# Shaping a minibinder against D-aminoacyl-tRNA deacylase

A phenylalanine on a short helix marks this site on bacterial D-aminoacyl-tRNA deacylase, beside a sheet with an exposed edge. Binding effects are inferred from computed models of the complex and their ratings, so neither structures nor outcomes are measured.

Target: MRAIIQRVSGASLVTGEQSPCAIGRGIVALVGIEKGDSAASVKRMAERLTGYRIFPDSQGRMNLSLSDINGEILLVPNFTVAADTKKGTRAGFSTAAEPVEGKRLFLALAERLSKYPLRLKTGLFGADMQITLSNDGPVTFILES

Starting binder: GEEFEWLRENLLELMEALKAIFGPSEPEFEIEETENEPILRVVARDPDGKPKIVQTIIVRNPDS

The binder lays its first helix across the target's Ile4 and pairs a strand with the target's Met129 to Asn135. Each design is compared with the running best, initially the starting binder. Mutated residues always belong to the binder, and the residues they contact belong to the target.

## The helix and the paired strand

Problem: Leu18 rests on Ile4, Ile21 lies against Arg2, Ala3 and Ile4, and Val54 makes a backbone hydrogen bond with Met129. What follows from Leu18 to Ile, Ile21 to Val and Val54 to Pro?

Solution: Predicted affinity falls, and the start remains the running best. The model cannot place this design reliably. Branching near the backbone at position 18 may fit poorly, but no mutation is tested alone.

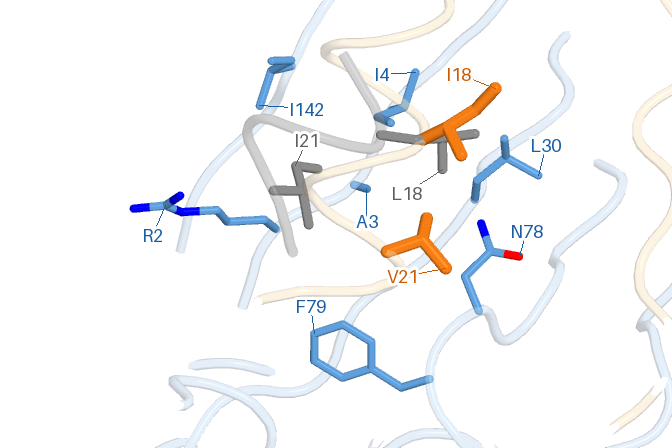
Ile21 to Val and Leu18 to Ile near Arg2, Ile4 and Phe79, overlaid on the earlier pose, with old side chains gray, new ones orange and target residues blue. Here and below, any dashes link polar atoms that lie close in one sampled model; the description keeps to bonds found in a majority of the models.

Problem: Leu14 grazes Ile4, while Ile58 and Arg60 flank Thr132 and hydrogen-bond to the target's backbone. How do Leu14 to Tyr, Ile58 to His and Arg60 to Ile fare?

Solution: The design is less likely to bind, by the model, and is dropped. Its placement is uncertain, so crowding by the tyrosine is only a guess.

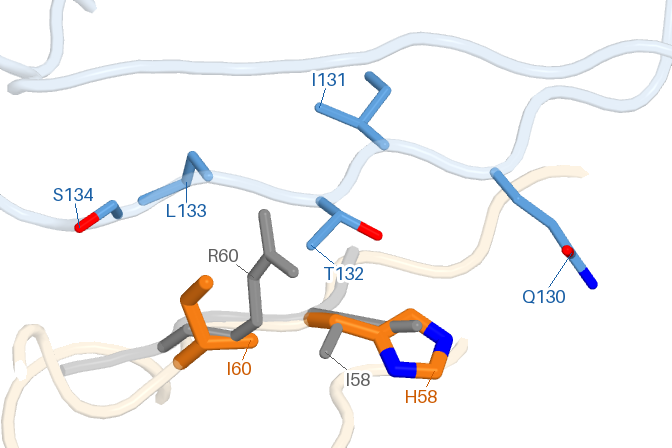
Ile58 to His and Arg60 to Ile beside Gln130 through Ser134.

Problem: Ser25 brushes Ser94, Glu26 has no lasting partner, and Arg60 lies on Thr132. What about Ser25 to Glu, Glu26 to Gly and Arg60 to Lys?

Solution: Predicted affinity holds steady, and the start stays. Glu25 reaches Ala91 and Phe93 without net gain. Lys60, also long and positive, keeps the arginine's contacts, including backbone bonds to Leu133 and Asn135.

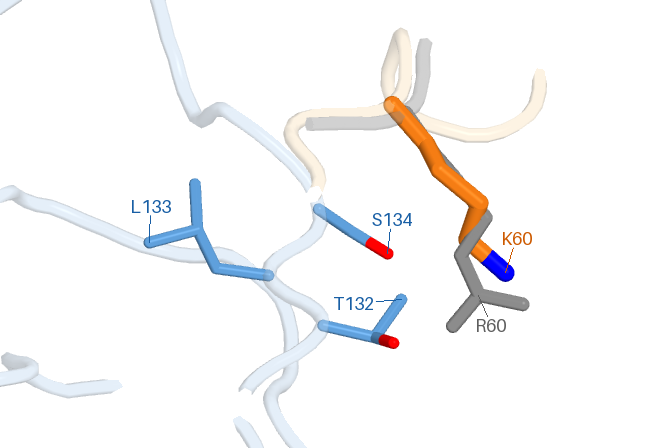
Arg60 to Lys beside Thr132, Leu133 and Ser134.

Problem: Ile21 covers Arg2 through Ile4, Arg45 has no stable contact, and Lys52 forms a salt bridge with Asp128. What do Ile21 to Val, Arg45 to Thr and Lys52 to Arg do?

Solution: They are predicted to stabilize the complex, giving a new running best. Val21 hydrogen-bonds to Arg2 through its backbone and adds Ile142, while Arg52 keeps the bridge. The smaller valine may let the helix settle, though credit is shared.

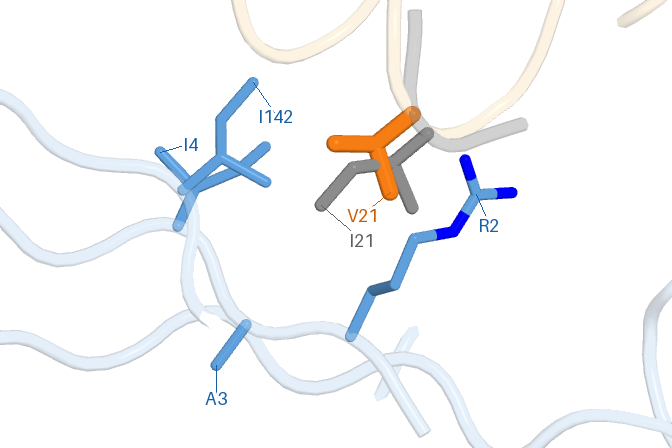
Ile21 to Val among Arg2, Ala3, Ile4 and Ile142.

Problem: Trp6 skims Asn135 and Gly137, Val59 sits on Leu133 and Asn135, and Arg60 on Thr132. What comes of Trp6 to Phe, Val59 to Tyr and Arg60 to Ile?

Solution: The modelled interaction gets much weaker, and the design is discarded. No dependable pose emerges. Tyrosine may be too large at 59, although Ile60 is also suspect, having appeared in an earlier setback.

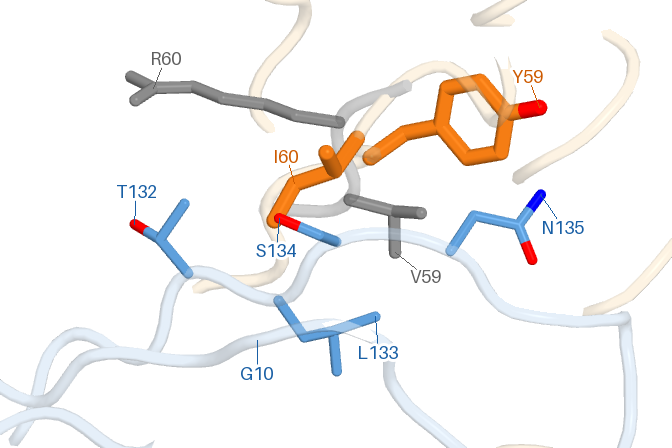
Arg60 to Ile and Val59 to Tyr near Thr132 through Asn135, overlaid on the earlier pose.

## Around the target's Ile4 and Phe79

Problem: Leu18 now touches both Ile4 and Phe79. What happens with Leu18 to His alone?

Solution: Predicted affinity drops sharply, so leucine stays. The model finds no convincing placement, probably because a polar ring is costly to bury between two hydrophobic side chains.

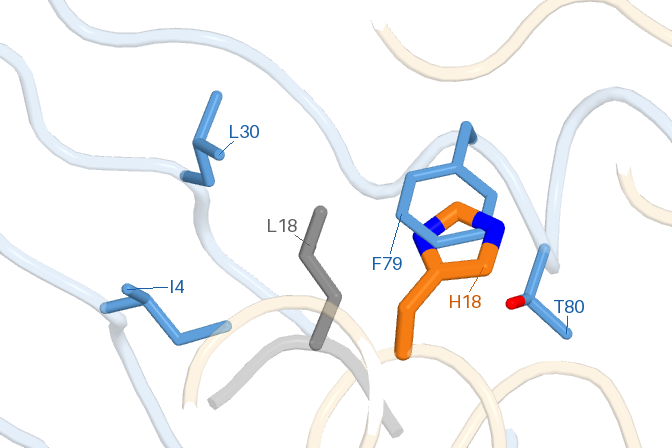
Leu18 to His among Ile4, Leu30, Phe79 and Thr80, overlaid on the earlier pose.

Problem: Trp6 lightly touches Asn135 and Gly137, and Val42 leans on Phe79. Do Trp6 to Tyr and Val42 to Ile matter?

Solution: The modelled interaction is about the same, and neither is kept. Tyr6 remains peripheral and Ile42 still meets Phe79, as might be expected of conservative swaps.

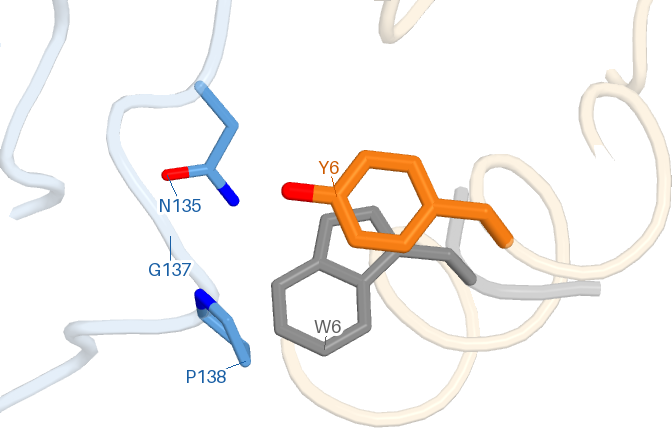
Trp6 to Tyr near Asn135, Gly137 and Pro138.

Problem: Trp6 has only glancing contacts, Gln55 lies against Phe79, and Ile58 against Gln130 and Thr132. How do Trp6 to Lys, Gln55 to Leu and Ile58 to Thr perform?

Solution: This design is predicted to bind more tightly and becomes the running best. Leu55 reaches Met129 and Ile131 as well as Phe79, plausibly suiting that oily patch better than an amide, though its effect is not isolated. Lys6 leaves the interface, and Thr58 retains the backbone bonds.

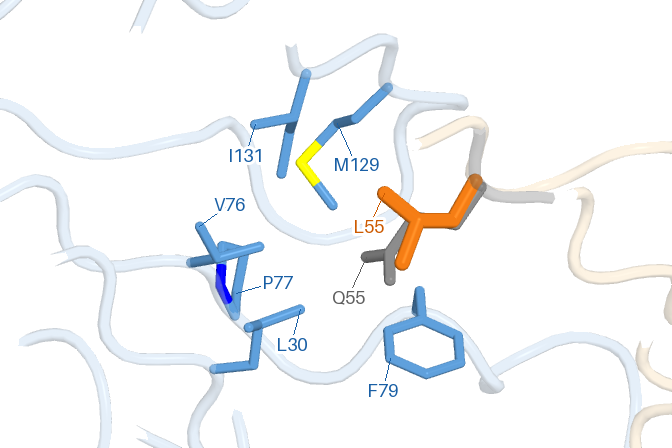
Gln55 to Leu among Leu30, Phe79, Met129 and Ile131.

Problem: Leu18 contacts Ile4 and Phe79, Phe22 nestles among Ile4, Val31, Gly32, Asn78 and Phe79, and Thr45 grazes Ala83 and Thr85. What results from Leu18 to Met, Phe22 to His and Thr45 to Phe?

Solution: They are predicted to destabilize the complex greatly and are rejected. The binder shifts. Met18 adds Leu30, and His22 hydrogen-bonds to Asn78 but loses Ile4, Val31 and Gly32. Lost hydrophobic packing may contribute.

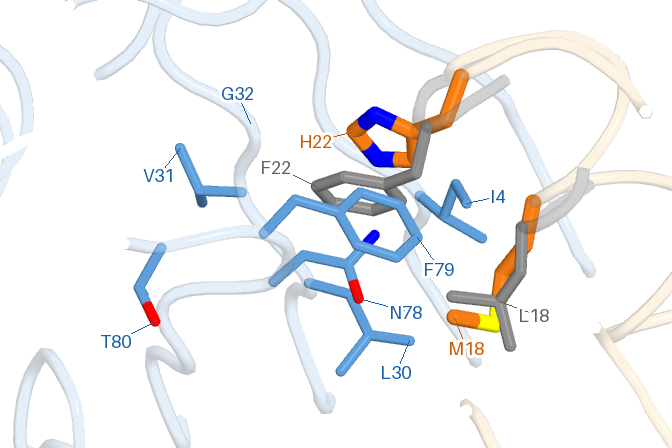
Phe22 to His and Leu18 to Met near Ile4, Leu30, Asn78 and Phe79.

## The ends of the strand pairing and the neighbouring loops

Problem: Asn10 hydrogen-bonds to Gln6 and touches Pro138, while Val54 contacts Phe79 and the backbone of Met129. What about Asn10 to Thr with Val54 to Pro?

Solution: Predicted affinity rises, and both join the running best. Thr10 hydrogen-bonds to Asn135, and the binder's Leu7, Glu9 and Glu13 gain contacts nearby. Pro54 keeps the valine's partners and may stiffen its loop. Like Val21, it appeared in the first design, so a losing combination can hide useful or harmless mutations.

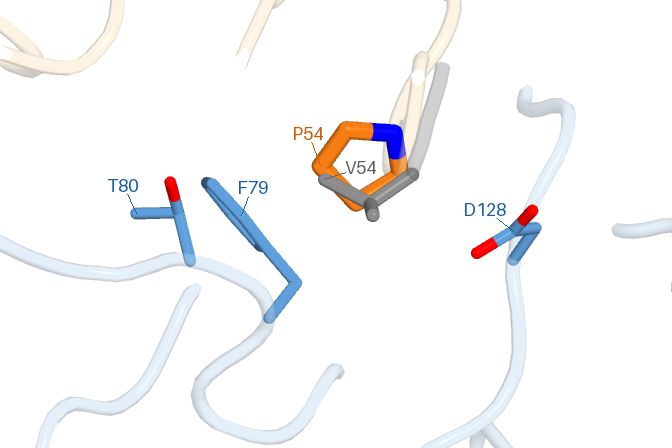
Val54 to Pro near Phe79, Thr80 and Asp128.

Problem: Ala20 brushes Arg2 and Ile142, Arg52 pairs with Asp128, and Pro62 skims Ser9, Ser134 and Asn135. What follows from Ala20 to Gly, Arg52 to Glu and Pro62 to Ile?

Solution: The design is far less likely to bind, by the model, and is set aside without a trustworthy pose. Glu52 could repel Asp128, and glycine could loosen the helix.

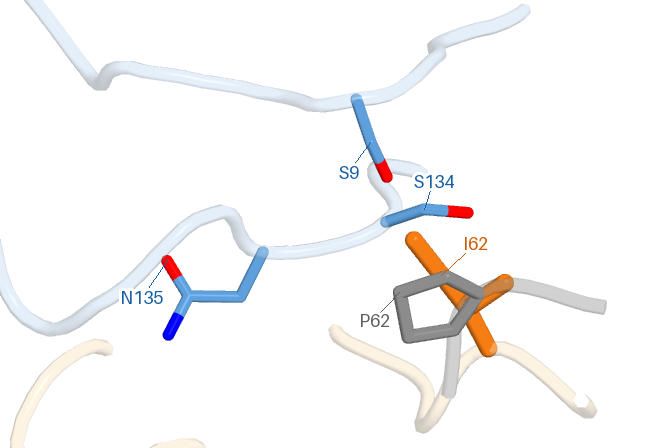
Pro62 to Ile beside Ser9, Ser134 and Asn135.

Problem: Leu7 rests on Asn135, Glu13 touches Pro138 and hydrogen-bonds to Thr140, and Val42 meets Phe79. How do Leu7 to Lys, Glu13 to Pro and Val42 to Ala fare?

Solution: Much weaker binding is predicted, so the running best stands. The pose moves, Lys7 and Ala42 lose their partners, and Pro13 retains only Pro138. Proline lacks a backbone NH and probably distorts the helix.

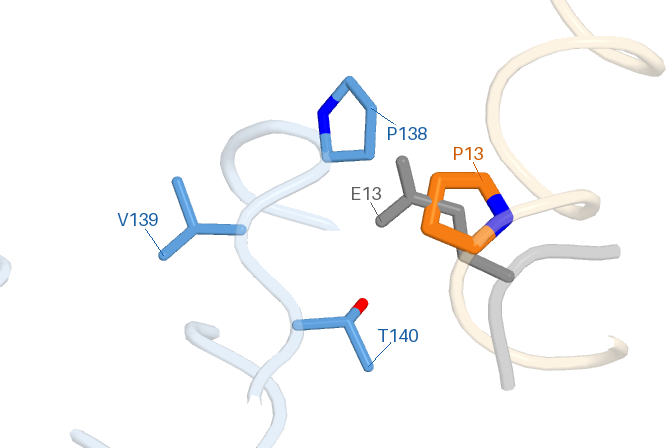
Glu13 to Pro next to Pro138, Val139 and Thr140.

Problem: Pro27, in a loop, only grazes Thr80. What does Pro27 to Leu do alone?

Solution: The modelled interaction gets stronger, and Leu27 enters the running best. It lies against Phe79, suggesting that the longer hydrophobic side chain helps cover the ring.

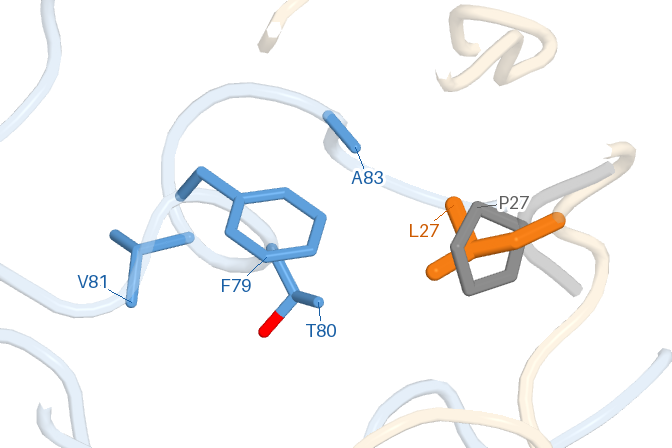
Pro27 to Leu near Phe79, Thr80, Val81 and Ala83.

Problem: Leu7 contacts Asn135, Ala17 sits on Ile4 and Ile142, and Leu55 on Phe79 and Ile131. What comes of Leu7 to Tyr, Ala17 to Ile and Leu55 to Asn?

Solution: Predicted affinity falls steeply, and none is retained. In a shifted pose, Tyr7 has no steady partner, Ile17 moves to Thr140, and Asn55 trades its hydrophobic partners for Asp128 and the Met129 backbone. Bulk at 17 and polarity at 55 are both plausible causes.

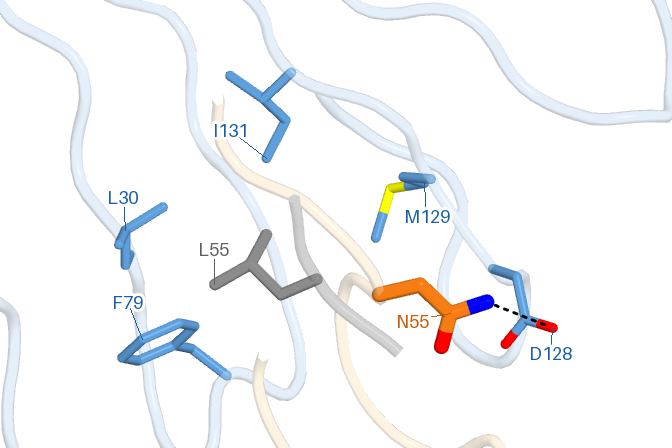
Leu55 to Asn among Phe79, Asp128, Met129 and Ile131.

Problem: Ser25 lightly touches Gly92, and Asp46 brushes Ala83. What is the effect of Ser25 to Glu and Asp46 to Asn?

Solution: The pair is predicted to destabilize the complex strongly and is dropped. Neither new residue holds a contact, the Asp128 bridge breaks, and the binder's Pro54 and Leu55 leave Phe79. Local contacts do not explain these losses, and Glu25 was tolerated in an earlier combination.

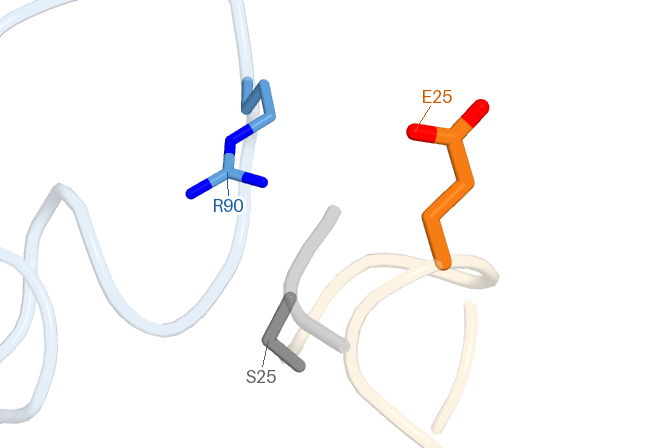
Ser25 to Glu near Arg90, with the old binder overlaid on the new pose.

Problem: Ala17 lies on Ile4 and Ile142, Pro54 on Phe79, and Pro62 skims Ser9, Ser134 and Asn135. What about Ala17 to Ile, Pro54 to Lys and Pro62 to Asp?

Solution: The modelled interaction gets far weaker, leaving the running best in place. Asp62 hydrogen-bonds to Ser134 and Ile17 adds Thr140, but Lys54 loses Phe79. Both designs with Ile17 shift and lose the bond from the binder's Thr10 to Asn135, hinting that isoleucine displaces the helix.

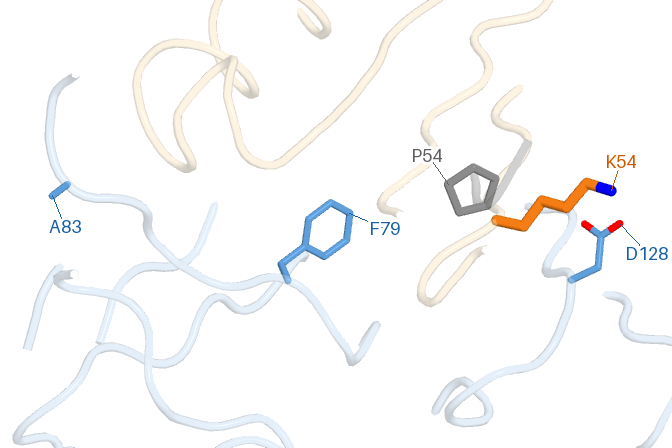
Pro54 to Lys near Phe79, Ala83 and Asp128.

Problem: Phe22 contacts Ile4, Gly32, Asn78, Phe79, Thr80 and Phe93, while Pro24 grazes Ser94 and Asn61 grazes Ser134. What do Phe22 to Arg, Pro24 to Tyr and Asn61 to Leu bring?

Solution: Predicted affinity is roughly unchanged, and they are not adopted. Arg22 turns to Thr95, while Tyr24 meets Phe79 and hydrogen-bonds to Asn78. One aromatic ring may be substituting for the other.

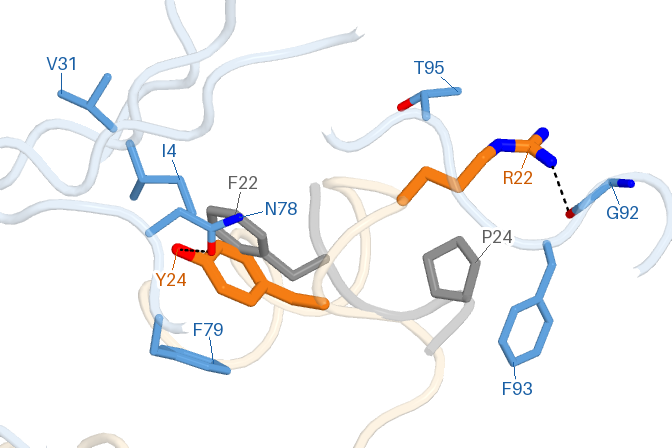
Phe22 to Arg and Pro24 to Tyr near Asn78, Phe79 and Thr95, with the old binder overlaid on the new pose.

Problem: Asn61 makes slight contact with Ser134. What does Asn61 to Ser change?

Solution: The design is about as likely to bind, by the model, so asparagine stays. Serine touches Ser134 just as lightly, suggesting that this position contributes little.

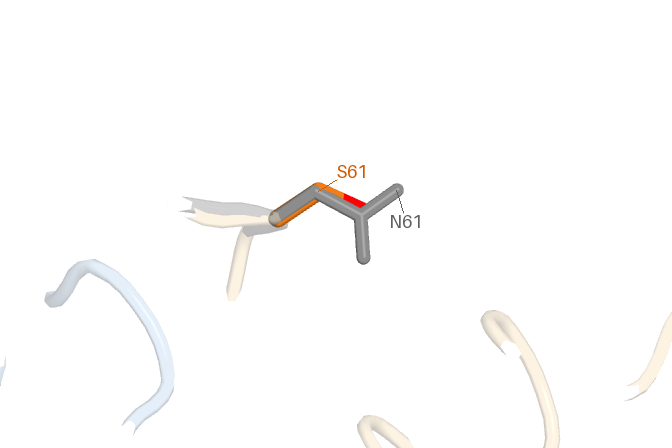
Asn61 to Ser, with no target residue close enough to be drawn.

## What the target asks of a binder

The overall best is the design that introduces Leu27. It has a confidently modelled interface and is predicted to bind far more tightly than the start.

Final binder: GEEFEKLRETLLELMEALKAVFGPSELEFEIEETENEPILRVVATDPDGKPRIPLTITVRNPDS

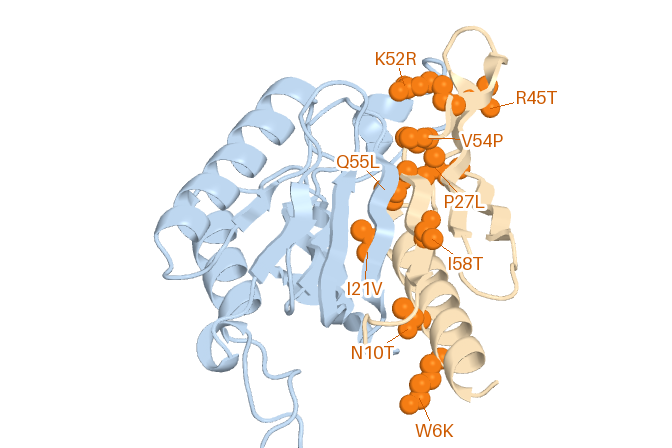
The final complex, with the target pale blue, the binder pale orange and side chains that differ from the start as orange spheres.

The predictions favor hydrophobic cover for the target's Phe79, supplied by the binder's Leu18, Phe22, Leu27, Val42, Pro54 and Leu55. Single mutations support leucine at 18 and 27, while the other preferences rest on combinations. An aromatic ring near the target's Asn78 seems useful, whether from binder position 22 or 24.

On the binder, the models also favor compact Ala17 and Val21 over the target's Ile4 and Ile142, Thr10 near its Asn135, and a positive residue at 52 facing its Asp128. Binder positions 54, 56, 58 and 60 maintain backbone pairing with the target's Met129 to Asn135, with valine at 59 and arginine or lysine at 60.

The predictions argue against polar side chains at binder position 18 and, less firmly, at 55. Bulk at 17 or 59, isoleucine at 60, a negative charge at 52 and proline in the middle of the helix also look best avoided.